# Designing a minibinder against ribosomal-protein-alanine N-acetyltransferase

A tyrosine on a helix marks this site on the Bacillales ribosomal-protein-alanine N-acetyltransferase, where it lay against both contacting helices of an 81-residue starting binder. All structures and binding effects described here were computed, not measured.

Target sequence: MIIREISVSDAEAFLRLSRGLDKETQYMLYEPGERSTTLEEQRARIEKIHNKGFSTIFVAEDEEQLVGYAGIFGSALKRVRHRASIVIGILPPFQGRGLGTKLLGVTHQWAKEKGIHRLELTVMEHNRHAMYLYNKMGYRVEGMRKSAIVLEDRTIDEFYMGKILKADKEK

Starting binder: GLSEGVEEVVKEAREKGLDDLADFAEKFFEEQKKKGKLNKSVDEQIDLVTKEANKQKEKKPDVDVADIVNIGFSLLNAVLN

Predicted complex (target, then binder):
């Protein structure tokens, strides 16, 4: 198992991973078949992330297959460049093996190196394992987004979770 | 007695007016101490704590749901990690 930053050459494998997550879990936003991203669009997105410098994606590779990722997406705007949003996805056969902890660990280290003080995410209310992982990694629930997702024939609430990284001036 | 992690969870729950959740936390810790007699997976334990948190959400609609959920997962981490 190798964890590393995404490169443009990963575009096809990352698109396959994304489609696998769409099909194999209910905890991502896309339904199976809904993702229409072309390979060239995926390449362009990775290039844009690298060129901006305030966002990145870490991928987990097992036997030359991408099996999970963590994305961290920041902003250049002065009032909010101290914070970034997190997205994580792991294929179900690879869950429960400590991969989420490893992906978040490298992501948090990258955030510290970029001067990011706050990380935040949303998580569907029924995604109990993700919530356990986030709490273990120092995230706390800060609020609830009601009726955030339509899943099949019902609505699902989401929790807003946040983590403060080493806030020097709060002493 | 209780571990320091579980003591902090119990204290927070009582400070927030969640006495039933505090009592649940103490009982959950005692069951964990008897692990050799209880063959429950991590998944089953997450479900137990989450189910109790959902009960408290219904019983205590005036308490911030974020507090209830945070206390529940803090209990899981104090006991399991």
């Amino acid at each position: 198992m190798i964890i590393r930053e995404i490169s443009v050459s990963d575009a096809e494998a990352f698109l396959r991973l994304s489609r696998g997550l769409d099909k194999e879990t209910q905890y991502m936003l896309y339904e199976p078949g809904e993702r229409s991203t072309t390979l060239e669009e995926q390449r362009a997105r990775i290039e844009k992330i690298h060129n901006k410098g305030f966002s990145t994606i870490f991928v987990a590779e097992d036997e030359e297959q991408l099996v999970g990722y963590a994305g961290i997406f920041g902003s250049a705007l002065k009032r909010v460049r101290h914070r970034a949003s997190i997205v994580i996805g792991i294929l179900p056969p690879f869950q429960g093996r400590g991969l989420g902890t490893k992906l978040l660990g490298v992501t948090h280290q990258w955030a510290k190196e970029k001067g990011i003080h706050r990380l935040e995410l949303t998580v569907m209310e029924h995604n109990r394992h993700a919530m356990y992982l986030y709490n273990k990694m120092g995230y706390r629930v800060e609020g609830m987004r009601k009726s955030a997702i339509v899943l099949e024939d019902r609505t699902i609430d989401e929790f807003y979770m946040g983590k403060i990284l080493k806030a020097d001036k709060e002493k | 007695g209780l571990s320091e992690g579980v003591e902090e969870v119990v204290k927070e729950a009582r400070e927030k007016g969640l006495d039933d959740l505090a009592d649940f936390a103490e009982k959950f810790f005692e069951e964990q101490k008897k692990k050799g007699k209880l063959n429950k997976s991590v998944d089953e334990q997450i479900d137990l704590v989450t189910k109790e948190a959902n009960k408290q959400k219904e019983k205590k609609p005036d308490v911030d749901v974020a507090d209830i959920v945070n206390i529940g997962f803090s209990l899981l981490n104090a006991v399991l990690n």

Binder helix 3 faced the target's Arg128, His129 and that tyrosine, Tyr132. Helix 4 ran from Tyr132 across to the neighboring strands. Residues numbered above 81 belong to the target, and the rest to the binder. Each trial was compared with its parent, the best design so far.

## Trial 1: I46K + A66L + S74A + N81H

Ile46 packed on the target's Tyr132 and Ala66 on Val141, while Ser74 and Asn81 hydrogen-bonded to Arg140 and Tyr132, respectively. With these mutations included, the binder was predicted to fall far short of the parent. No reliable pose emerged. Putting a charge beside the aromatic ring may have hurt, though any of the four changes could have been responsible.

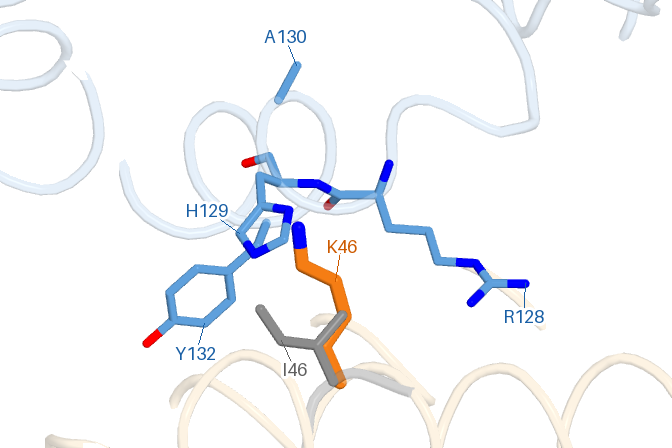
I46K, overlaid on the parent's pose near Arg128, His129 and Tyr132, with the old side chain gray, the new one orange and target residues blue. Here and below, any dashes link polar atoms that lie close in one sampled model; some don't hold up in repeat predictions, and the text doesn't count them.

## Trial 2: G5A + L80A

Gly5 had no lasting target contact, and Leu80 rested on Tyr132. The variant seemed, in the model, to bind less strongly than the parent. Its placement was uncertain, but alanine plausibly left part of the tyrosine uncovered.

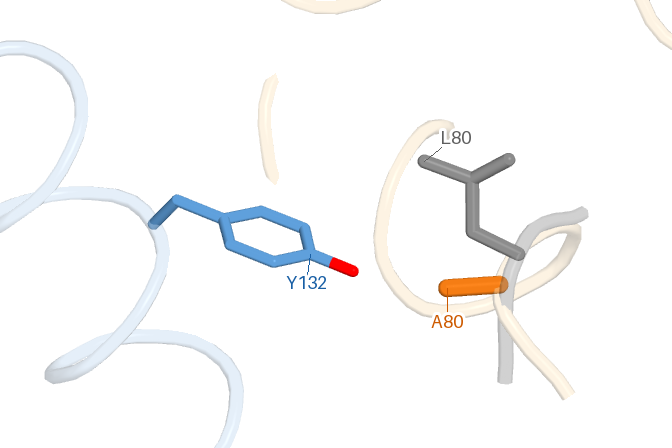
L80A beside the target's Tyr132.

## Trial 3: E12D + N81P

Glu12 made no consistent target contact, while the terminal Asn81 hydrogen-bonded to Tyr132. The prediction marked this as probably a worse binder. Asp12 stayed off the target, and Pro81 only grazed Tyr132 and Lys136. Proline's side chain cannot hydrogen-bond, which may explain the loss.

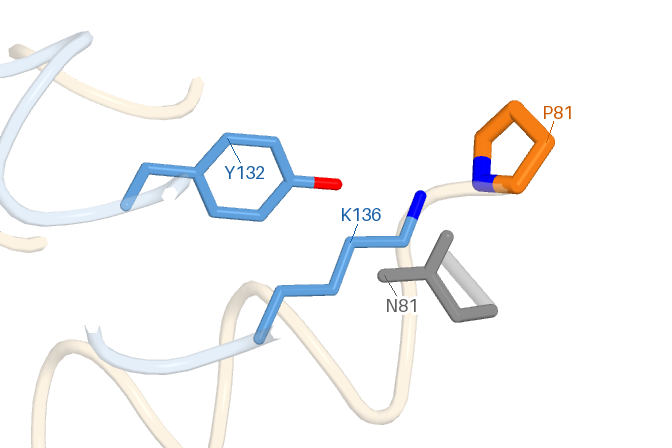
N81P with the target's Tyr132 and Lys136.

## Trial 4: T50Q + N77L

Thr50 lay against the target's Arg128, and Asn77 against Lys136. The predicted outcome was a loss of binding, with no dependable pose. Glutamine may have been too long for its space, or leucine a poor match for polar surroundings.

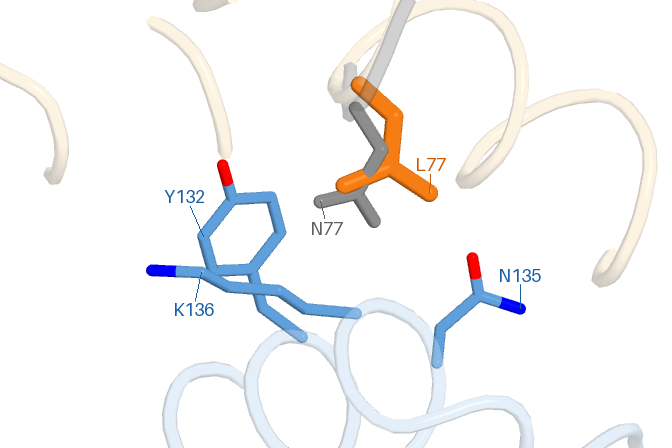
N77L near the target's Tyr132, Asn135 and Lys136.

## Trial 5: N54D + V69M

Asn54 had no steady partner, and Val69 packed on the target's Val141 and Phe159. With both mutations, the binder was expected to outbind the parent, and it became the new parent. Asp54 formed a salt bridge with Arg128, Met69 kept both hydrophobic contacts, and Ala66 now touched Glu142. The charge pair was a likely contributor, although flexible methionine may also have fitted the strand surface better.

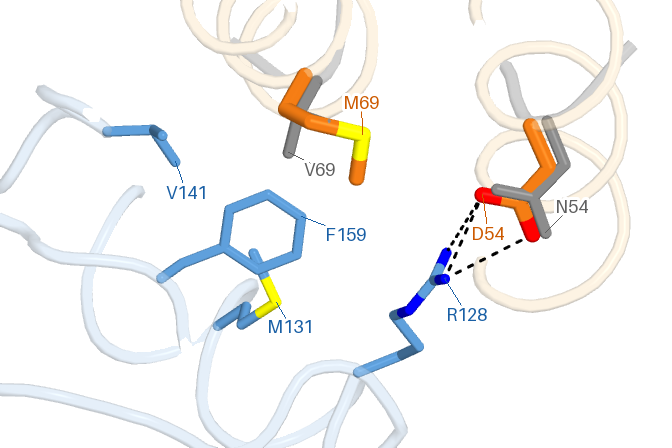
V69M and N54D with the target's Arg128, Met131, Val141 and Phe159.

## Trial 6: D54S + N70T

Asp54 held the bridge to Arg128. Asn70 packed on Arg140 and Val141 and hydrogen-bonded to the Val141 backbone. Modelled binding appeared far weaker than the parent's, and no pose could be trusted. Serine removed the charge, and threonine may have been too short to reach the backbone.

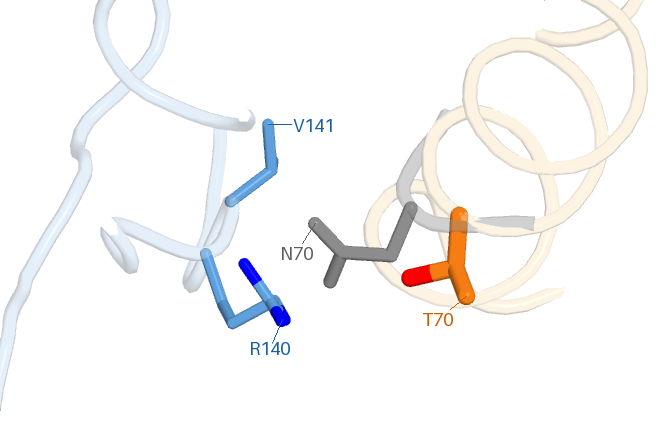
N70T beside the target's Arg140 and Val141.

## Trial 7: D43N + A66I

Asp43 touched and hydrogen-bonded to His129, while Ala66 sat against Val141 and Glu142. This variant was predicted to be a poorer binder. Asn43 kept both interactions, and Ile66 additionally reached Gly143, but Met69 lost touch with Val141. The branched side chain may have wedged helix 4 away from the strand.

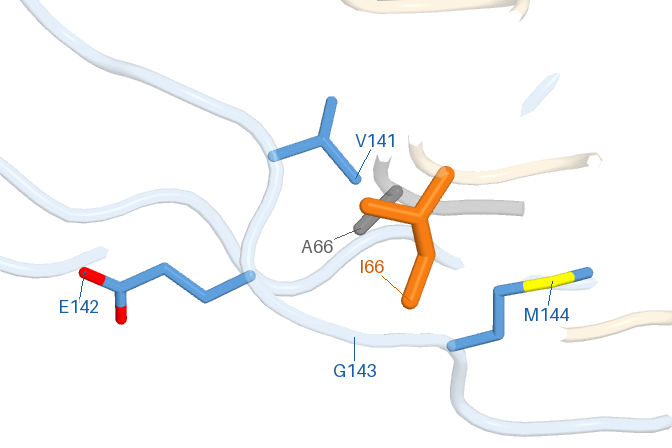
A66I along the target's Val141, Glu142, Gly143 and Met144.

## Trial 8: E12L + L76F

Glu12 only brushed Arg140, and Leu76 packed on Tyr132. The computed result was a large loss of binding, without a credible pose. A rigid phenyl ring may have crowded the tyrosine, though an effect of Leu12 could not be excluded.

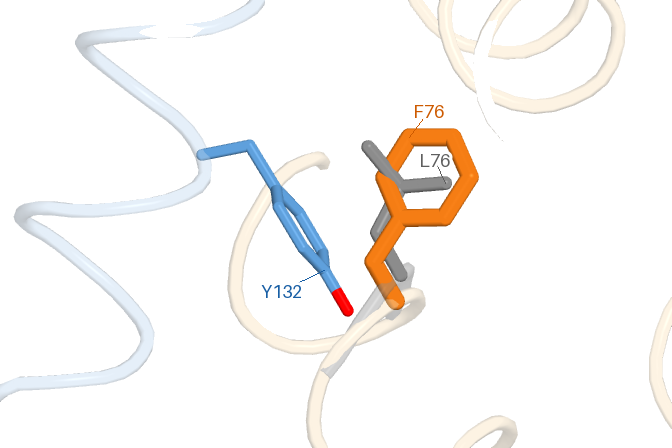
L76F beside the target's Tyr132.

## Trial 9: T50S + F73Y

Thr50 touched Arg128, and Phe73 lay on Met131, Tyr132 and Asn135. Carrying this pair, the binder was predicted to outperform the parent, which it replaced. Both new residues kept the same partners, and the binder's Lys57 gained a salt bridge with Glu125. The smaller serine perhaps let helix 3 settle differently, but neither mutation was tested alone.

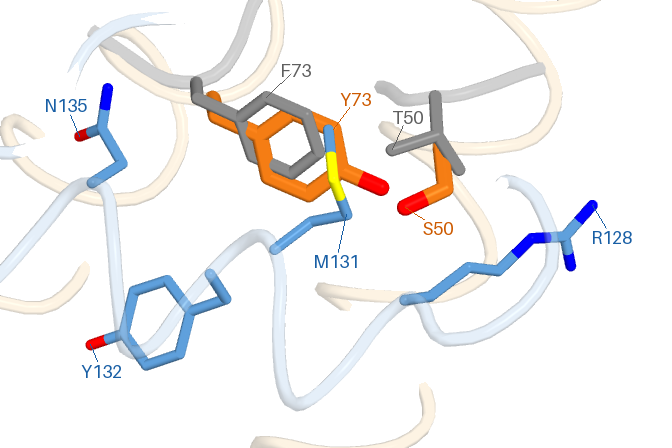
F73Y and T50S with the target's Arg128, Met131, Tyr132 and Asn135.

## Trial 10: Y73R + L76G

Tyr73 covered Met131, Tyr132 and Asn135, with Leu76 also on Tyr132. The variant appeared to bind far less strongly in the prediction, which gave no reliable pose. Arginine probably brought charge into a largely nonpolar patch, while glycine removed packing and tends to destabilize helices.

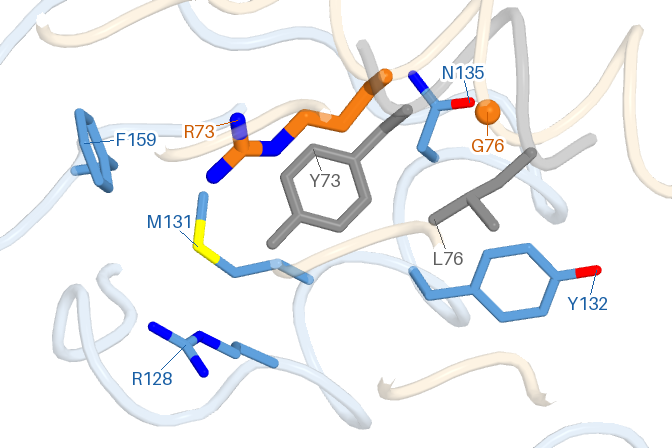
Y73R and L76G near the target's Arg128, Met131, Tyr132, Asn135 and Phe159.

## Trial 11: D43E + N70D

Asp43 hydrogen-bonded to His129, and Asn70 to the backbone of Val141. The model rated this a much worse binder and could not place it with confidence. Aspartate lacks asparagine's amide hydrogen-bond donor, which a strand edge may require. The longer Glu43 might also have fitted poorly.

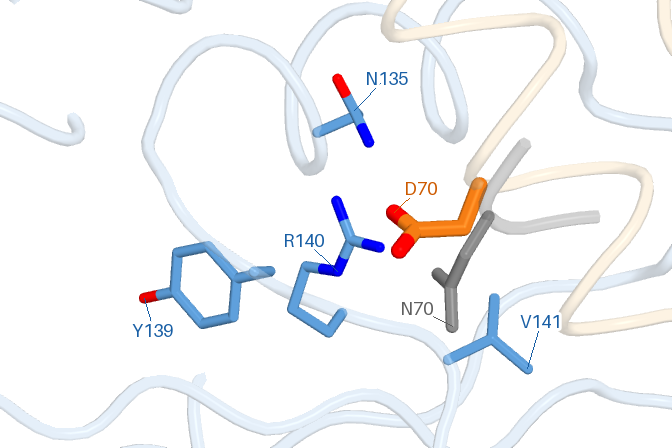
N70D, overlaid on the parent's pose near the target's Asn135, Tyr139, Arg140 and Val141.

## Trial 12: D43S + S74N

Asp43 packed on and hydrogen-bonded to His129, whereas Ser74 now scarcely reached Asn135 and Arg140. The predicted outcome was a gain in binding, and both mutations were carried forward. Ser43 kept the hydrogen bond without the packing, and Asn74 formed a hydrogen bond with Asn135. Asparagine's extra reach probably helped, and His129 apparently needed no charged partner.

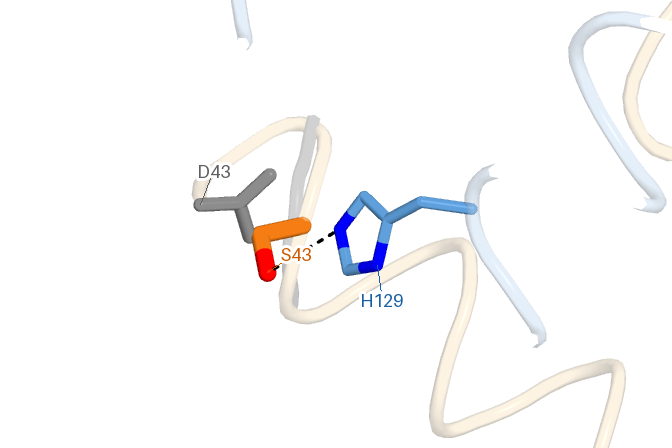
D43S beside the target's His129.

## Trial 13: E52L + A66F + M69V + N77P

Glu52 had no regular target contact. Ala66 touched Val141 and Glu142, Met69 touched Val141 and Phe159, and Asn77 skimmed Tyr132, Asn135 and Lys136. With all four mutations, the binder was expected to trail the parent badly. No convincing pose remained. Proline could have disrupted helix 4, and phenylalanine may not have fitted at position 66.

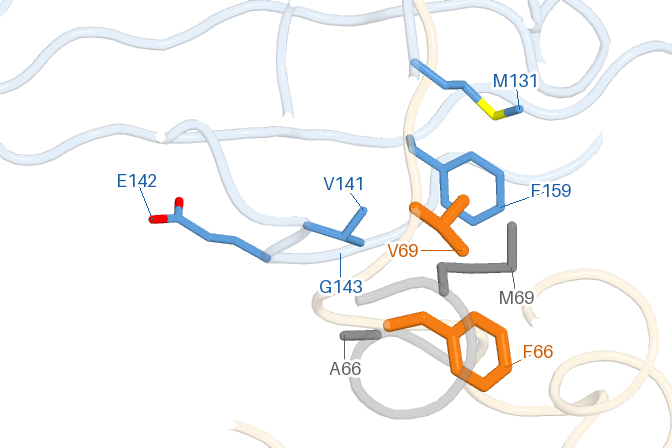
M69V and A66F near the target's Met131, Val141, Glu142, Gly143 and Phe159.

## Trial 14: I46M + D54E

Ile46 packed on Arg128, His129 and Tyr132, and Asp54 paired with Arg128. Predicted binding seemed much weaker than the parent's. Glu54 kept the salt bridge, but Met46 no longer touched Arg128. Ser43 lost its hydrogen bond to His129, while Asn77 gained one to Asn135. The longer side chains may have shifted helix 3, though the contacts did not fully explain so large a drop.

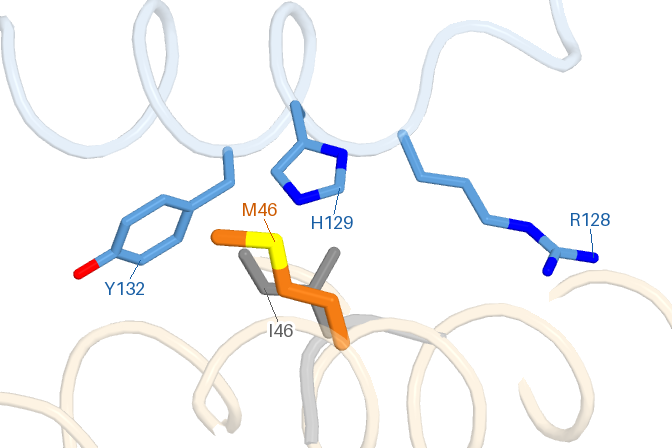
I46M with the target's Arg128, His129 and Tyr132.

## Trial 15: S41D + V42I + A53I + Y73F

Ser41, Val42 and Ala53 had no stable target contacts, and Tyr73 lay on Met131, Tyr132 and Asn135. The prediction pointed to a better binder, and the mutations were kept. Ile42 reached Tyr132, Ile53 grazed Arg128, Phe73 added Arg128 to its partners, and Asp41 stayed clear of the target.

Elsewhere, Ser43 regained packing on His129 and Val65 reached Phe159. Asp47 lost its bridge to Arg128, Ala66 left Glu142, and Lys57 came close to the like-charged Arg128. Broader nonpolar packing may have outweighed these costs.

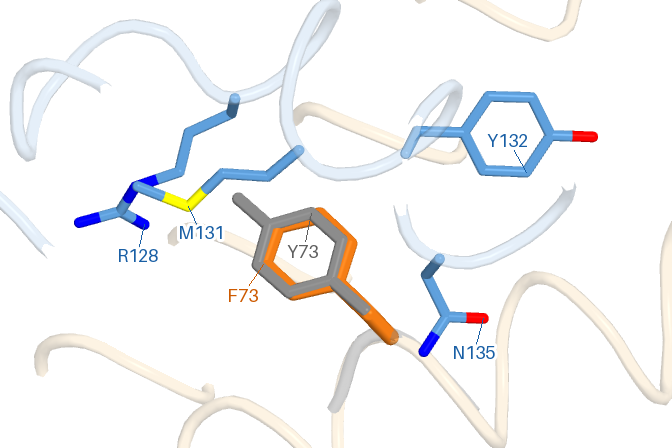
Y73F with the target's Arg128, Met131, Tyr132 and Asn135.

## The final design

The best design came from trial 15. It was predicted to bind far better than the start, with a confidently modelled interface. It carried S41D + V42I + D43S + T50S + A53I + N54D + V69M + S74N, with position 73 back at phenylalanine.

Final binder: GLSEGVEEVVKEAREKGLDDLADFAEKFFEEQKKKGKLNKDISEQIDLVSKEIDKQKEKKPDVDVADIMNIGFNLLNAVLN

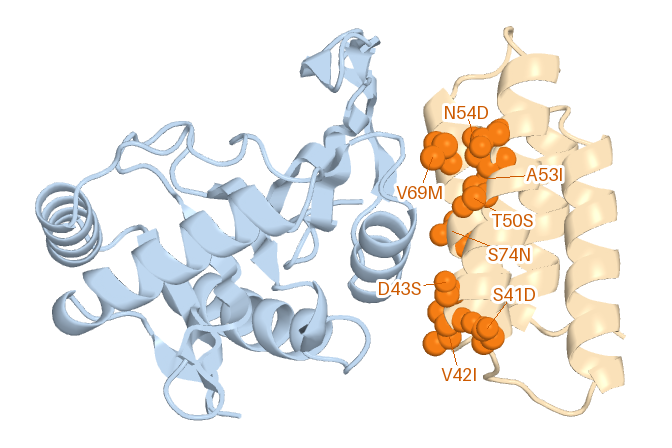
The final complex, with the target pale blue, the binder pale orange and side chains that differ from the start as orange spheres.

## What this target wants

The predictions favored surrounding the target's Tyr132 with nonpolar side chains: Ile42, Ile46, Leu76, Leu80 and an aromatic ring at 73. On the strands, they favored Val65, a small Ala66 and Met69 over the surface formed by Val141, Met144 and Phe159.

The preferred polar contacts paired Asp54 with Arg128, Lys57 with Glu125, Ser43 with His129, Asn70 with the Val141 backbone, Asn74 with Asn135 and Arg140, and Asn81 with Tyr132. A small Ser50 suited the space beside Arg128.

Because mutations always came in groups, the cautions are tentative. The predictions argued against bulk at 66, positive charge at 46 or 73, replacing Asn70, Leu76 or Leu80, and proline at 77 or 81.